# Fitting a helical minibinder to a DUF551 domain

The site on this DUF551 domain-containing protein poses a problem of mixed chemistry. Leucines, prolines and aromatic rings share the surface with charged side chains and exposed backbone, so a binder has to cover nonpolar groups without stranding polar ones away from water. The starting design is a minibinder of 77 residues that presents two helices.

Target sequence: MTWISIKEKLPAENQPVLLYNINSDPDTVYGLLDNYLVSALTTKNGQPEWEDHLAAPQSLTNYTHWMPLPEPPRSEDEHARAIQMVADSIVSHHIPNDSRLNEFSFRIIVEGQAYEVSYKKDADGYWAFTRYK

Starting binder: GIRRLEAELREIRRQQRAAHRWMRRKHEAYKRSGGGSEDEEEEYIYNIVDYLLAKKPLLRAEHRVQRELAAARARAQ

Here is the predicted structure of the unmutated complex.
């Protein structure tokens, strides 16, 4: 993956891109990854700007680089993504002490509904989310 | 009603905190790798995009509920 400087090339209008500001600290307590934005270039009154989903459009120079959005590894709805995020956030409390096990499951509640989430150990020894039901 | 909207706002904020904890964990893991291999960087970028896209509807929902709650409270006085 390669970052493209906005000084060298702008993306097509209305193309969703990942923006990056090399001049911002990504580790601020109040704004984890505020130096990133998913946005698209738009033109308003002859001036290019970044659409901001939550506020007024941002100045072109608020970000320094862009890249095309990578295709997600698989297409999933927002609900499935939320289930995985909740599961991932607490998985460390459920990893079994028995190192011989290659899979485990536990229950979570998301939006008032119970789900069983499953993890398997990958080839590198990391526990990875595999499915929910 | 006001109580229903307050409960909805608490649930939205709970989901925002869960997403934030998830992304912070991924971010810290990537930083510990010291710049990572190309595969690690690609996975990190996917996680950033997933986080930002999941965060957007939660923030929109928060703003909507906050506006509706303000209107409901104004009518109740």
């Amino acid at each position: 993956m390669t970052w493209i400087s906005i000084k060298e090339k702008l993306p097509a209008e209305n193309q969703p891109v990942l923006l990056y500001n090399i001049n911002s600290d990504p580790d601020t307590v109040y704004g984890l990854l505020d130096n990133y934005l998913v946005s698209a270039l738009t033109t308003k009154n002859g001036q290019p700007e970044w659409e901001d989903h939550l506020a007024a459009p941002q100045s072109l120079t608020n970000y320094t680089h862009w890249m095309p959005l990578p295709e997600p590894p698989r297409s999933e709805d927002e609900h499935a993504r939320a289930i995985q995020m909740v599961a991932d956030s607490i998985v460390s409390h459920h990893i079994p002490n028995d190192s011989r096990l290659n899979e485990f499951s536990f229950r979570i509640i998301v939006e008032g509904q119970a789900y069983e989430v499953s993890y398997k150990k990958d080839a590198d020894g990391y526990w990875a989310f595999t499915r929910y039901k | 009603g006001i109580r229903r909207l307050e409960a909805e706002l608490r649930e939205i904020r709970r989901q925002q905190r869960a997403a934030h904890r998830w992304m912070r964990r991924k971010h810290e893991a990537y930083k510990r790798s010291g710049g990572g291999s190309e595969d690690e960087e690609e996975e990190y970028i996917y996680n950033i995009v997933d986080y930002l896209l999941a965060k957007k509807p939660l923030l929109r929902a928060e703003h909507r509920v906050q506006r509706e709650l303000a209107a409901a409270r104004a009518r109740a006085q």

Every structure and every change in binding here is computed by a prediction model rather than measured. Each mutant is made from, and compared with, the best design so far, called the baseline.

## H27Y and E40D

Once H to Y at position 27 and E to D at position 40 are introduced, the design becomes a weaker predicted binder. In the first helix, H27 rests against target P26 and L32 and hydrogen bonds to target D27, whereas tyrosine only grazes D27 and the pose shifts. Position 40 has no stable contact either way, so the larger ring is the likelier cause. The starting design remains the baseline.

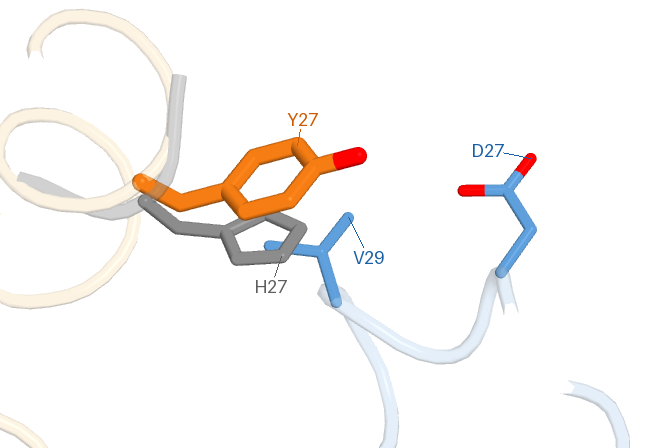
H to Y at position 27 near target D27 and V29, with the old binder overlaid on the new pose, the old side chain gray, the new orange and target residues blue. Dashes in these pictures mark polar contacts in a single prediction; the discussion ignores those that don't recur across predictions.

## R14M, K31S and D50L

If R to M at position 14, K to S at position 31 and D to L at position 50 are introduced, binding is expected to stay about the same. Serine gives up the salt bridge to target D27, and neither M14 nor L50 finds a steady partner. The binder shifts, bringing its R60 against target L54, which may offset the loss. Nothing is carried forward.

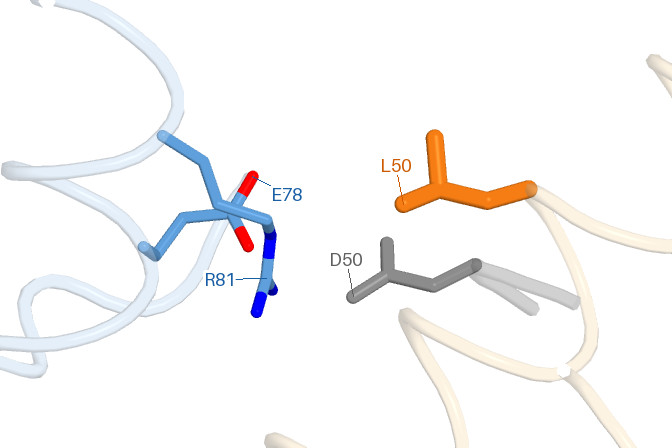
D to L at position 50, with target E78 and R81.

## R24Q and E42F

Against the baseline, R to Q at position 24 with E to F at position 42 likely loses heavily on predicted binding. Beforehand, R24 brushes target L32 and E42 lies against target M1. The mutant cannot be placed reliably, so no new contacts explain the loss, and it is dropped.

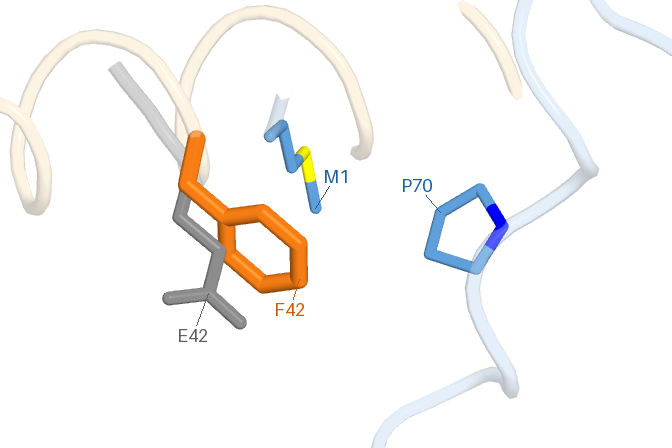
E to F at position 42, overlaid on the earlier pose near target M1 and P70.

## E11I, I45V and L52I

The model says E to I at position 11, I to V at position 45 and L to I at position 52 greatly weaken the interface. In the baseline's second helix, I45 covers target M1 and M67, and L52 meets target Y36, L37 and V38. The mutant has no dependable pose and is discarded. Since E11 has no steady contact, I suspect the shortened or rebranched hydrophobic side chains.

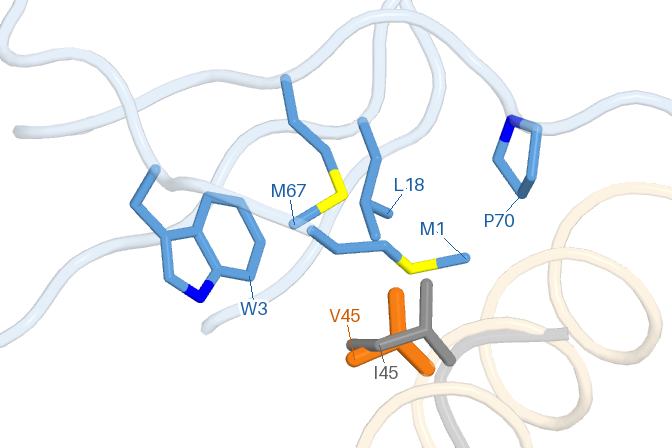
I to V at position 45, overlaid on the earlier pose among target M1, W3, M67 and P70.

## R14H and E42H

If the binder undergoes R to H at position 14 and E to H at position 42, its complex is predicted to form more readily. H42 keeps the contact with target M1 and adds a hydrogen bond to the backbone of target E71. Binder Y46 now touches E71 too, and binder N47 hydrogen bonds to target R81. Position 14 stays unengaged, so H42, whose ring can donate a hydrogen bond as a carboxylate cannot, is the plausible contributor, though it is not isolated. Both replacements enter the baseline.

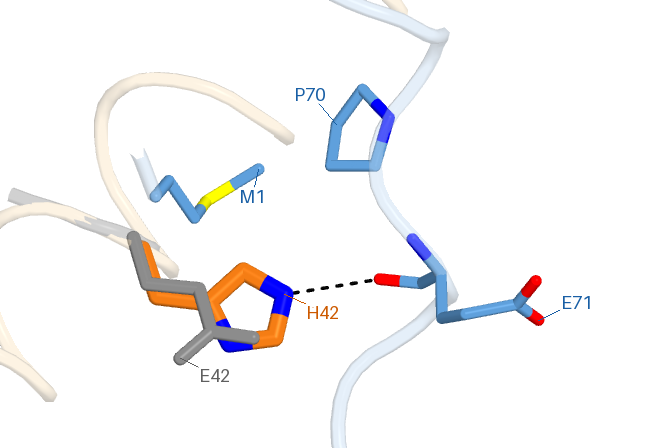
E to H at position 42 near target M1, P70 and E71, with the old binder overlaid on the new pose.

## R25K, E28D and K56R

With R to K at position 25, E to D at position 28 and K to R at position 56, predicted binding is neither tighter nor weaker. R56 preserves lysine's contacts with target H53 and the V38 backbone. The shorter D28 no longer crowds the like charge of target D27, but in the shifted pose K31 loses its salt bridge and position 25 leaves target D88. These effects may cancel, and the baseline stands.

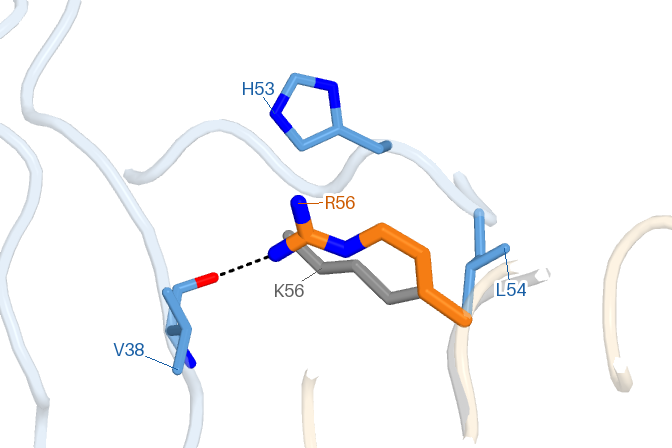
K to R at position 56 near target V38, H53 and L54, with the old binder overlaid on the new pose.

## I48T and L52Q

If I to T at position 48 and L to Q at position 52 are introduced, binding is predicted to weaken sharply. The original pair covers target L33, Y36, L37 and V38, a nonpolar patch where polar side chains would probably shed water for little return. No reliable pose emerges, and neither replacement is kept.

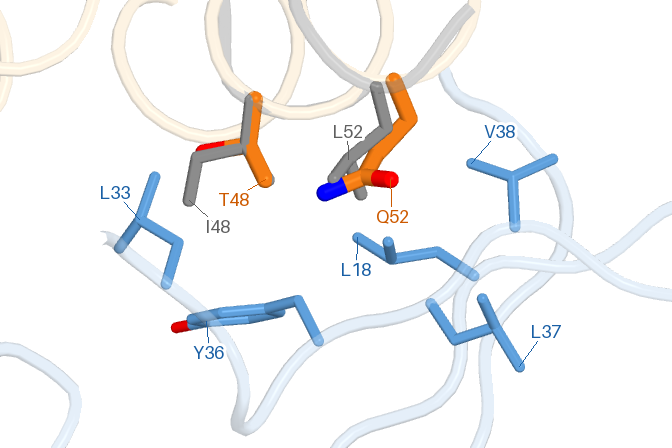
L to Q at position 52 and I to T at position 48, overlaid on the earlier pose near target L33, Y36, L37 and V38.

## M23A, R25F and R32Q

Against the baseline, M to A at position 23, R to F at position 25 and R to Q at position 32 likely lose on modelled binding. M23 lies on target L32 and L33, R25 touches target D88, and R32 forms a salt bridge with target D122. None of their successors holds a contact, and the pose shifts. Lost packing and lost charge pairing could both matter, and the mutant is set aside.

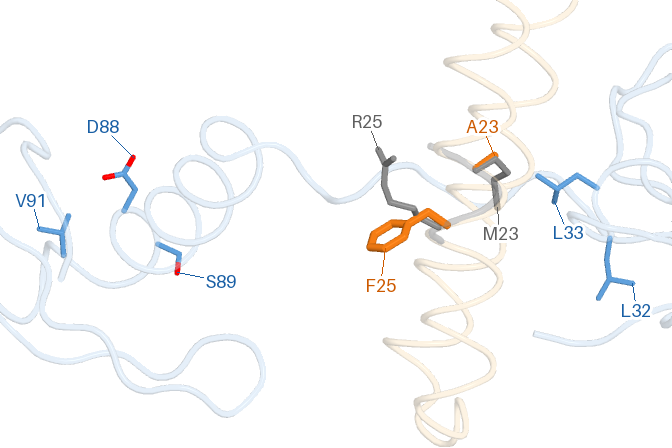
R to F at position 25 and M to A at position 23, with target L32, L33 and D88.

## R21M, R32N and N47K

According to the model, R to M at position 21, R to N at position 32 and N to K at position 47 weaken the interface. Position 21 hardly participates, but position 32 again loses target D122, D124 and Y126. Position 47 loses its hydrogen bond to target R81, whose positive charge presumably suits lysine poorly. The baseline is unchanged.

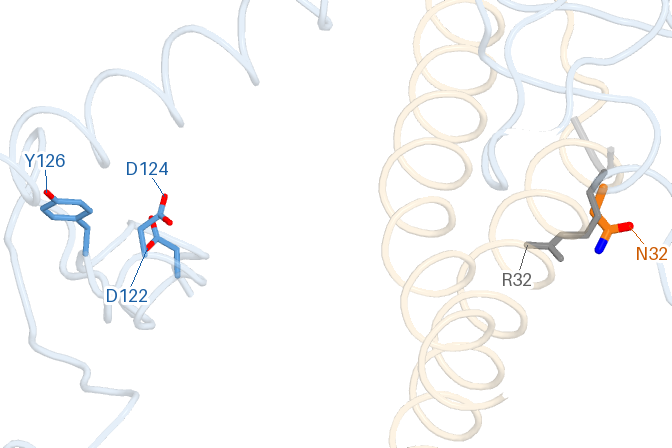
R to N at position 32, with target D122, D124 and Y126.

## K26R, I45L and V49D

If the binder undergoes K to R at position 26, I to L at position 45 and V to D at position 49, the complex is expected to form far less readily. V49 nestles among target L18, V38, L69 and P70, next to the patch under binder I45. Burying a carboxylate there is the obvious suspect, although the mutant gives no trustworthy pose to check. It is dropped.

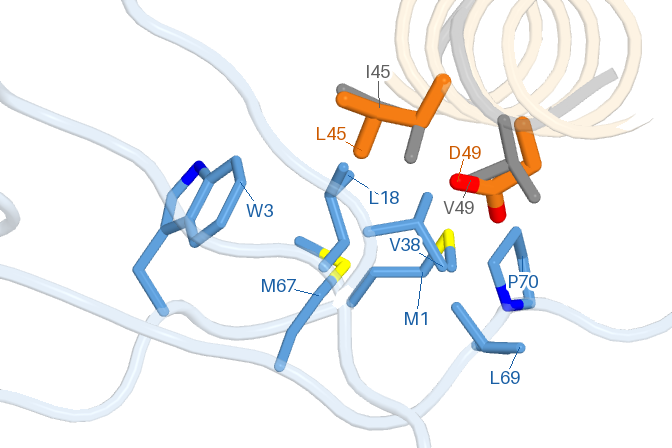
I to L at position 45 and V to D at position 49, overlaid on the earlier pose near target M1, L18, L69 and P70.

## H27V and I48Y

Once H to V at position 27 and I to Y at position 48 are introduced, the design becomes a much weaker predicted binder. H27 sits against target P26 and L32, and I48 against target L33 and Y36. Valine may be too short for the first site, or tyrosine too bulky for the second, but the mutant's placement is uncertain. Neither is kept.

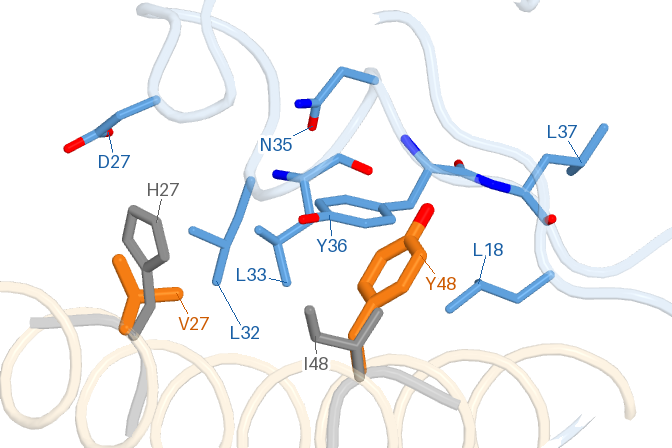
I to Y at position 48 and H to V at position 27, overlaid on the earlier pose near target D27, L32, L33 and Y36.

## N47Y, V49F and L52W

If N to Y at position 47, V to F at position 49 and L to W at position 52 are introduced, computed binding falls steeply. Large rings replace both the amide that bonds to target R81 and the aliphatic side chains around target V38. No convincing pose results, perhaps because the helix can no longer approach closely. The baseline holds.

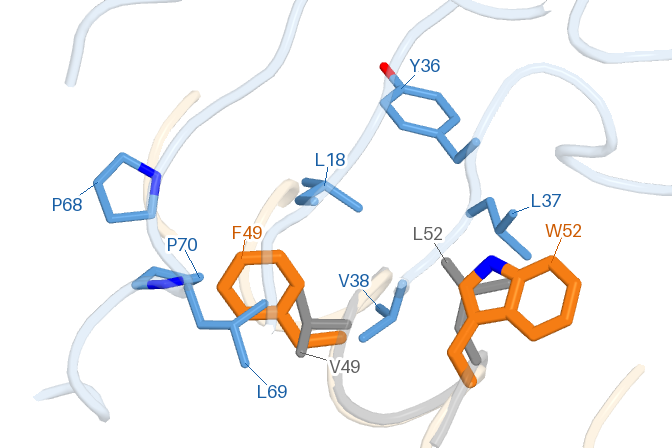
V to F at position 49 and L to W at position 52, overlaid on the earlier pose near target L18, Y36, V38 and L69.

## V49I, L53A and K56R

Against the baseline, V to I at position 49, L to A at position 53 and K to R at position 56 likely lose by a wide margin in predicted binding. V49 and L53 both touch target V38, and the mutant lacks a secure pose. Since R56 is tolerated in an earlier mutant, crowding at 49 or a cavity at 53 seems more likely responsible. None is retained.

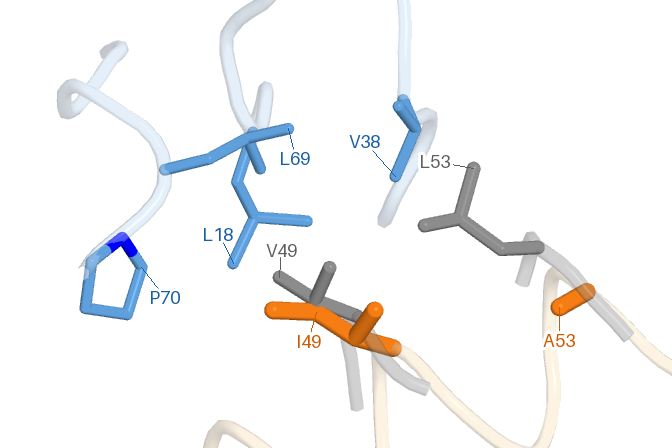
V to I at position 49 and L to A at position 53, with target L18, V38, L69 and P70.

## R25H, I48Y and L52F

The model says R to H at position 25, I to Y at position 48 and L to F at position 52 severely weaken the interface. Aromatics again replace the branched side chains that meet target Y36, and again the binder cannot be confidently positioned. This suggests that shape matters here as well as hydrophobicity. The mutant is discarded.

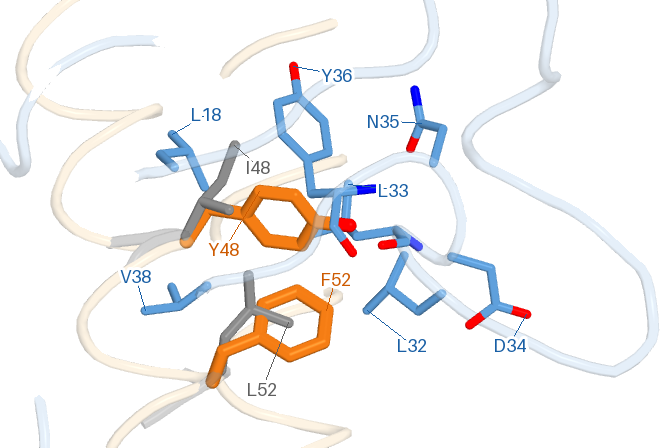
L to F at position 52 and I to Y at position 48, overlaid on the earlier pose near target L33, Y36 and V38.

## E11Q, D50L and P57N

If the binder undergoes E to Q at position 11, D to L at position 50 and P to N at position 57, its complex is predicted to form far more readily. The old residues scarcely engage the target. In a shifted pose, Q11 lies against target I95 and W127 and hydrogen bonds to the W127 backbone. L50 meets target A82, while N57 touches target I90 and hydrogen bonds to target S89. Binder R4 also reaches target I95 and N97, although the bond from N47 to target R81 is lost.

Glutamine offers a donor that glutamate lacks, and removing proline may relax the second helix. L50 finds no partner in its earlier appearance, so its packing probably depends on the accompanying changes. All three join the baseline.

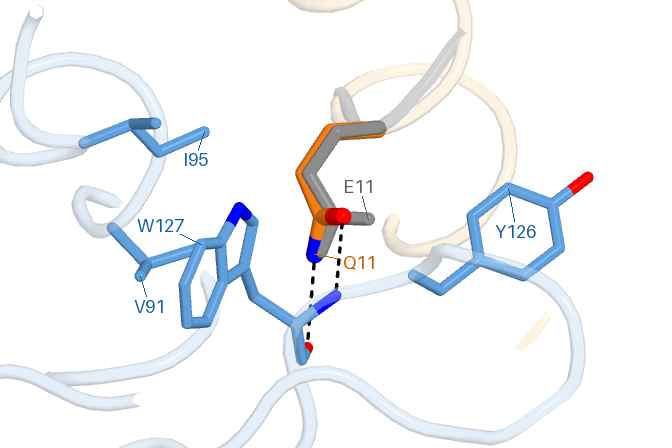
E to Q at position 11 near target V91, I95, Y126 and W127, with the old binder overlaid on the new pose.

## R4H, E43R and Y46W

Once R to H at position 4, E to R at position 43 and Y to W at position 46 are introduced, the design becomes a tighter predicted binder. H4 retains the hydrogen bonds to target I95 and N97 and adds packing against I95. R43 only skims target E78 but removes an acid from beside it. W46 gives up target E71, A82 and a hydrogen bond to E111, yet still covers target P70, P72 and P73, and prolines pair well with broad aromatic faces. Any of these could contribute, and all are carried forward.

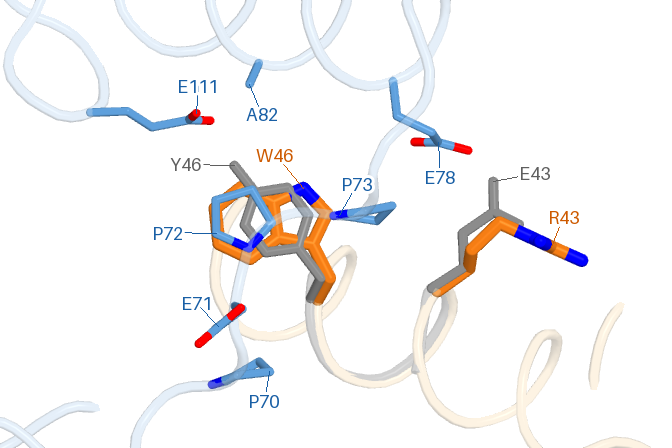
Y to W at position 46 and E to R at position 43, with target P70, P72, P73, E78 and E111.

## H14N, Q15L and H20W

If H to N at position 14, Q to L at position 15 and H to W at position 20 are introduced, binding is expected to weaken. The positions keep their respective partners, target Y126, D88 and L32, so local contacts do not explain it. The cost may lie elsewhere: although R64 gains target H93, H4 loses its bond to target I95, Q11 leaves target V91, and R24 loses a salt bridge to target D27. These replacements are not kept.

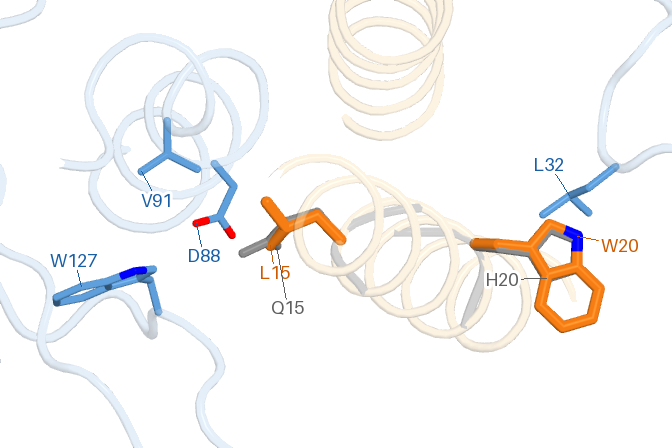
Q to L at position 15 and H to W at position 20, with target L32, D88, V91 and W127.

## What this target wants from a binder

The best design carries H4, Q11, H14, H42, R43, W46, L50 and N57, and is predicted to bind far better than the start.

Final binder: GIRHLEAELRQIRHQQRAAHRWMRRKHEAYKRSGGGSEDEEHRYIWNIVLYLLAKKNLLRAEHRVQRELAAARARAQ

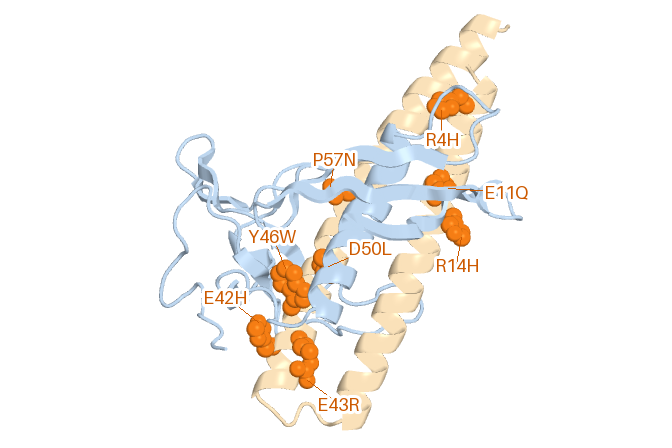
The final complex, with the target pale blue, the binder pale orange and side chains that differ from the start as orange spheres.

The predictions favor an aliphatic core on the binder's second helix, with I45, I48, V49, L52 and L53 covering target M1, L18, L33, Y36 to V38, L69 and P70. Every mutant that alters this group fares far worse, though always with several replacements at once. Polar groups, aromatic bulk and even modest reshaping are best avoided there. A large ring is accommodated at position 46, over the target's prolines.

Around that core, the predictions favor hydrogen bonding side chains at binder positions 4, 11, 42 and 57, leucine at 50 against target A82 and M85, and no acid at 43 beside target E78. They also favor preserving binder H20, M23 and H27 around target L32. These preferences come from combined replacements, and together they describe a closely fitted hydrophobic center extended by polar contacts, several of them to the target's backbone.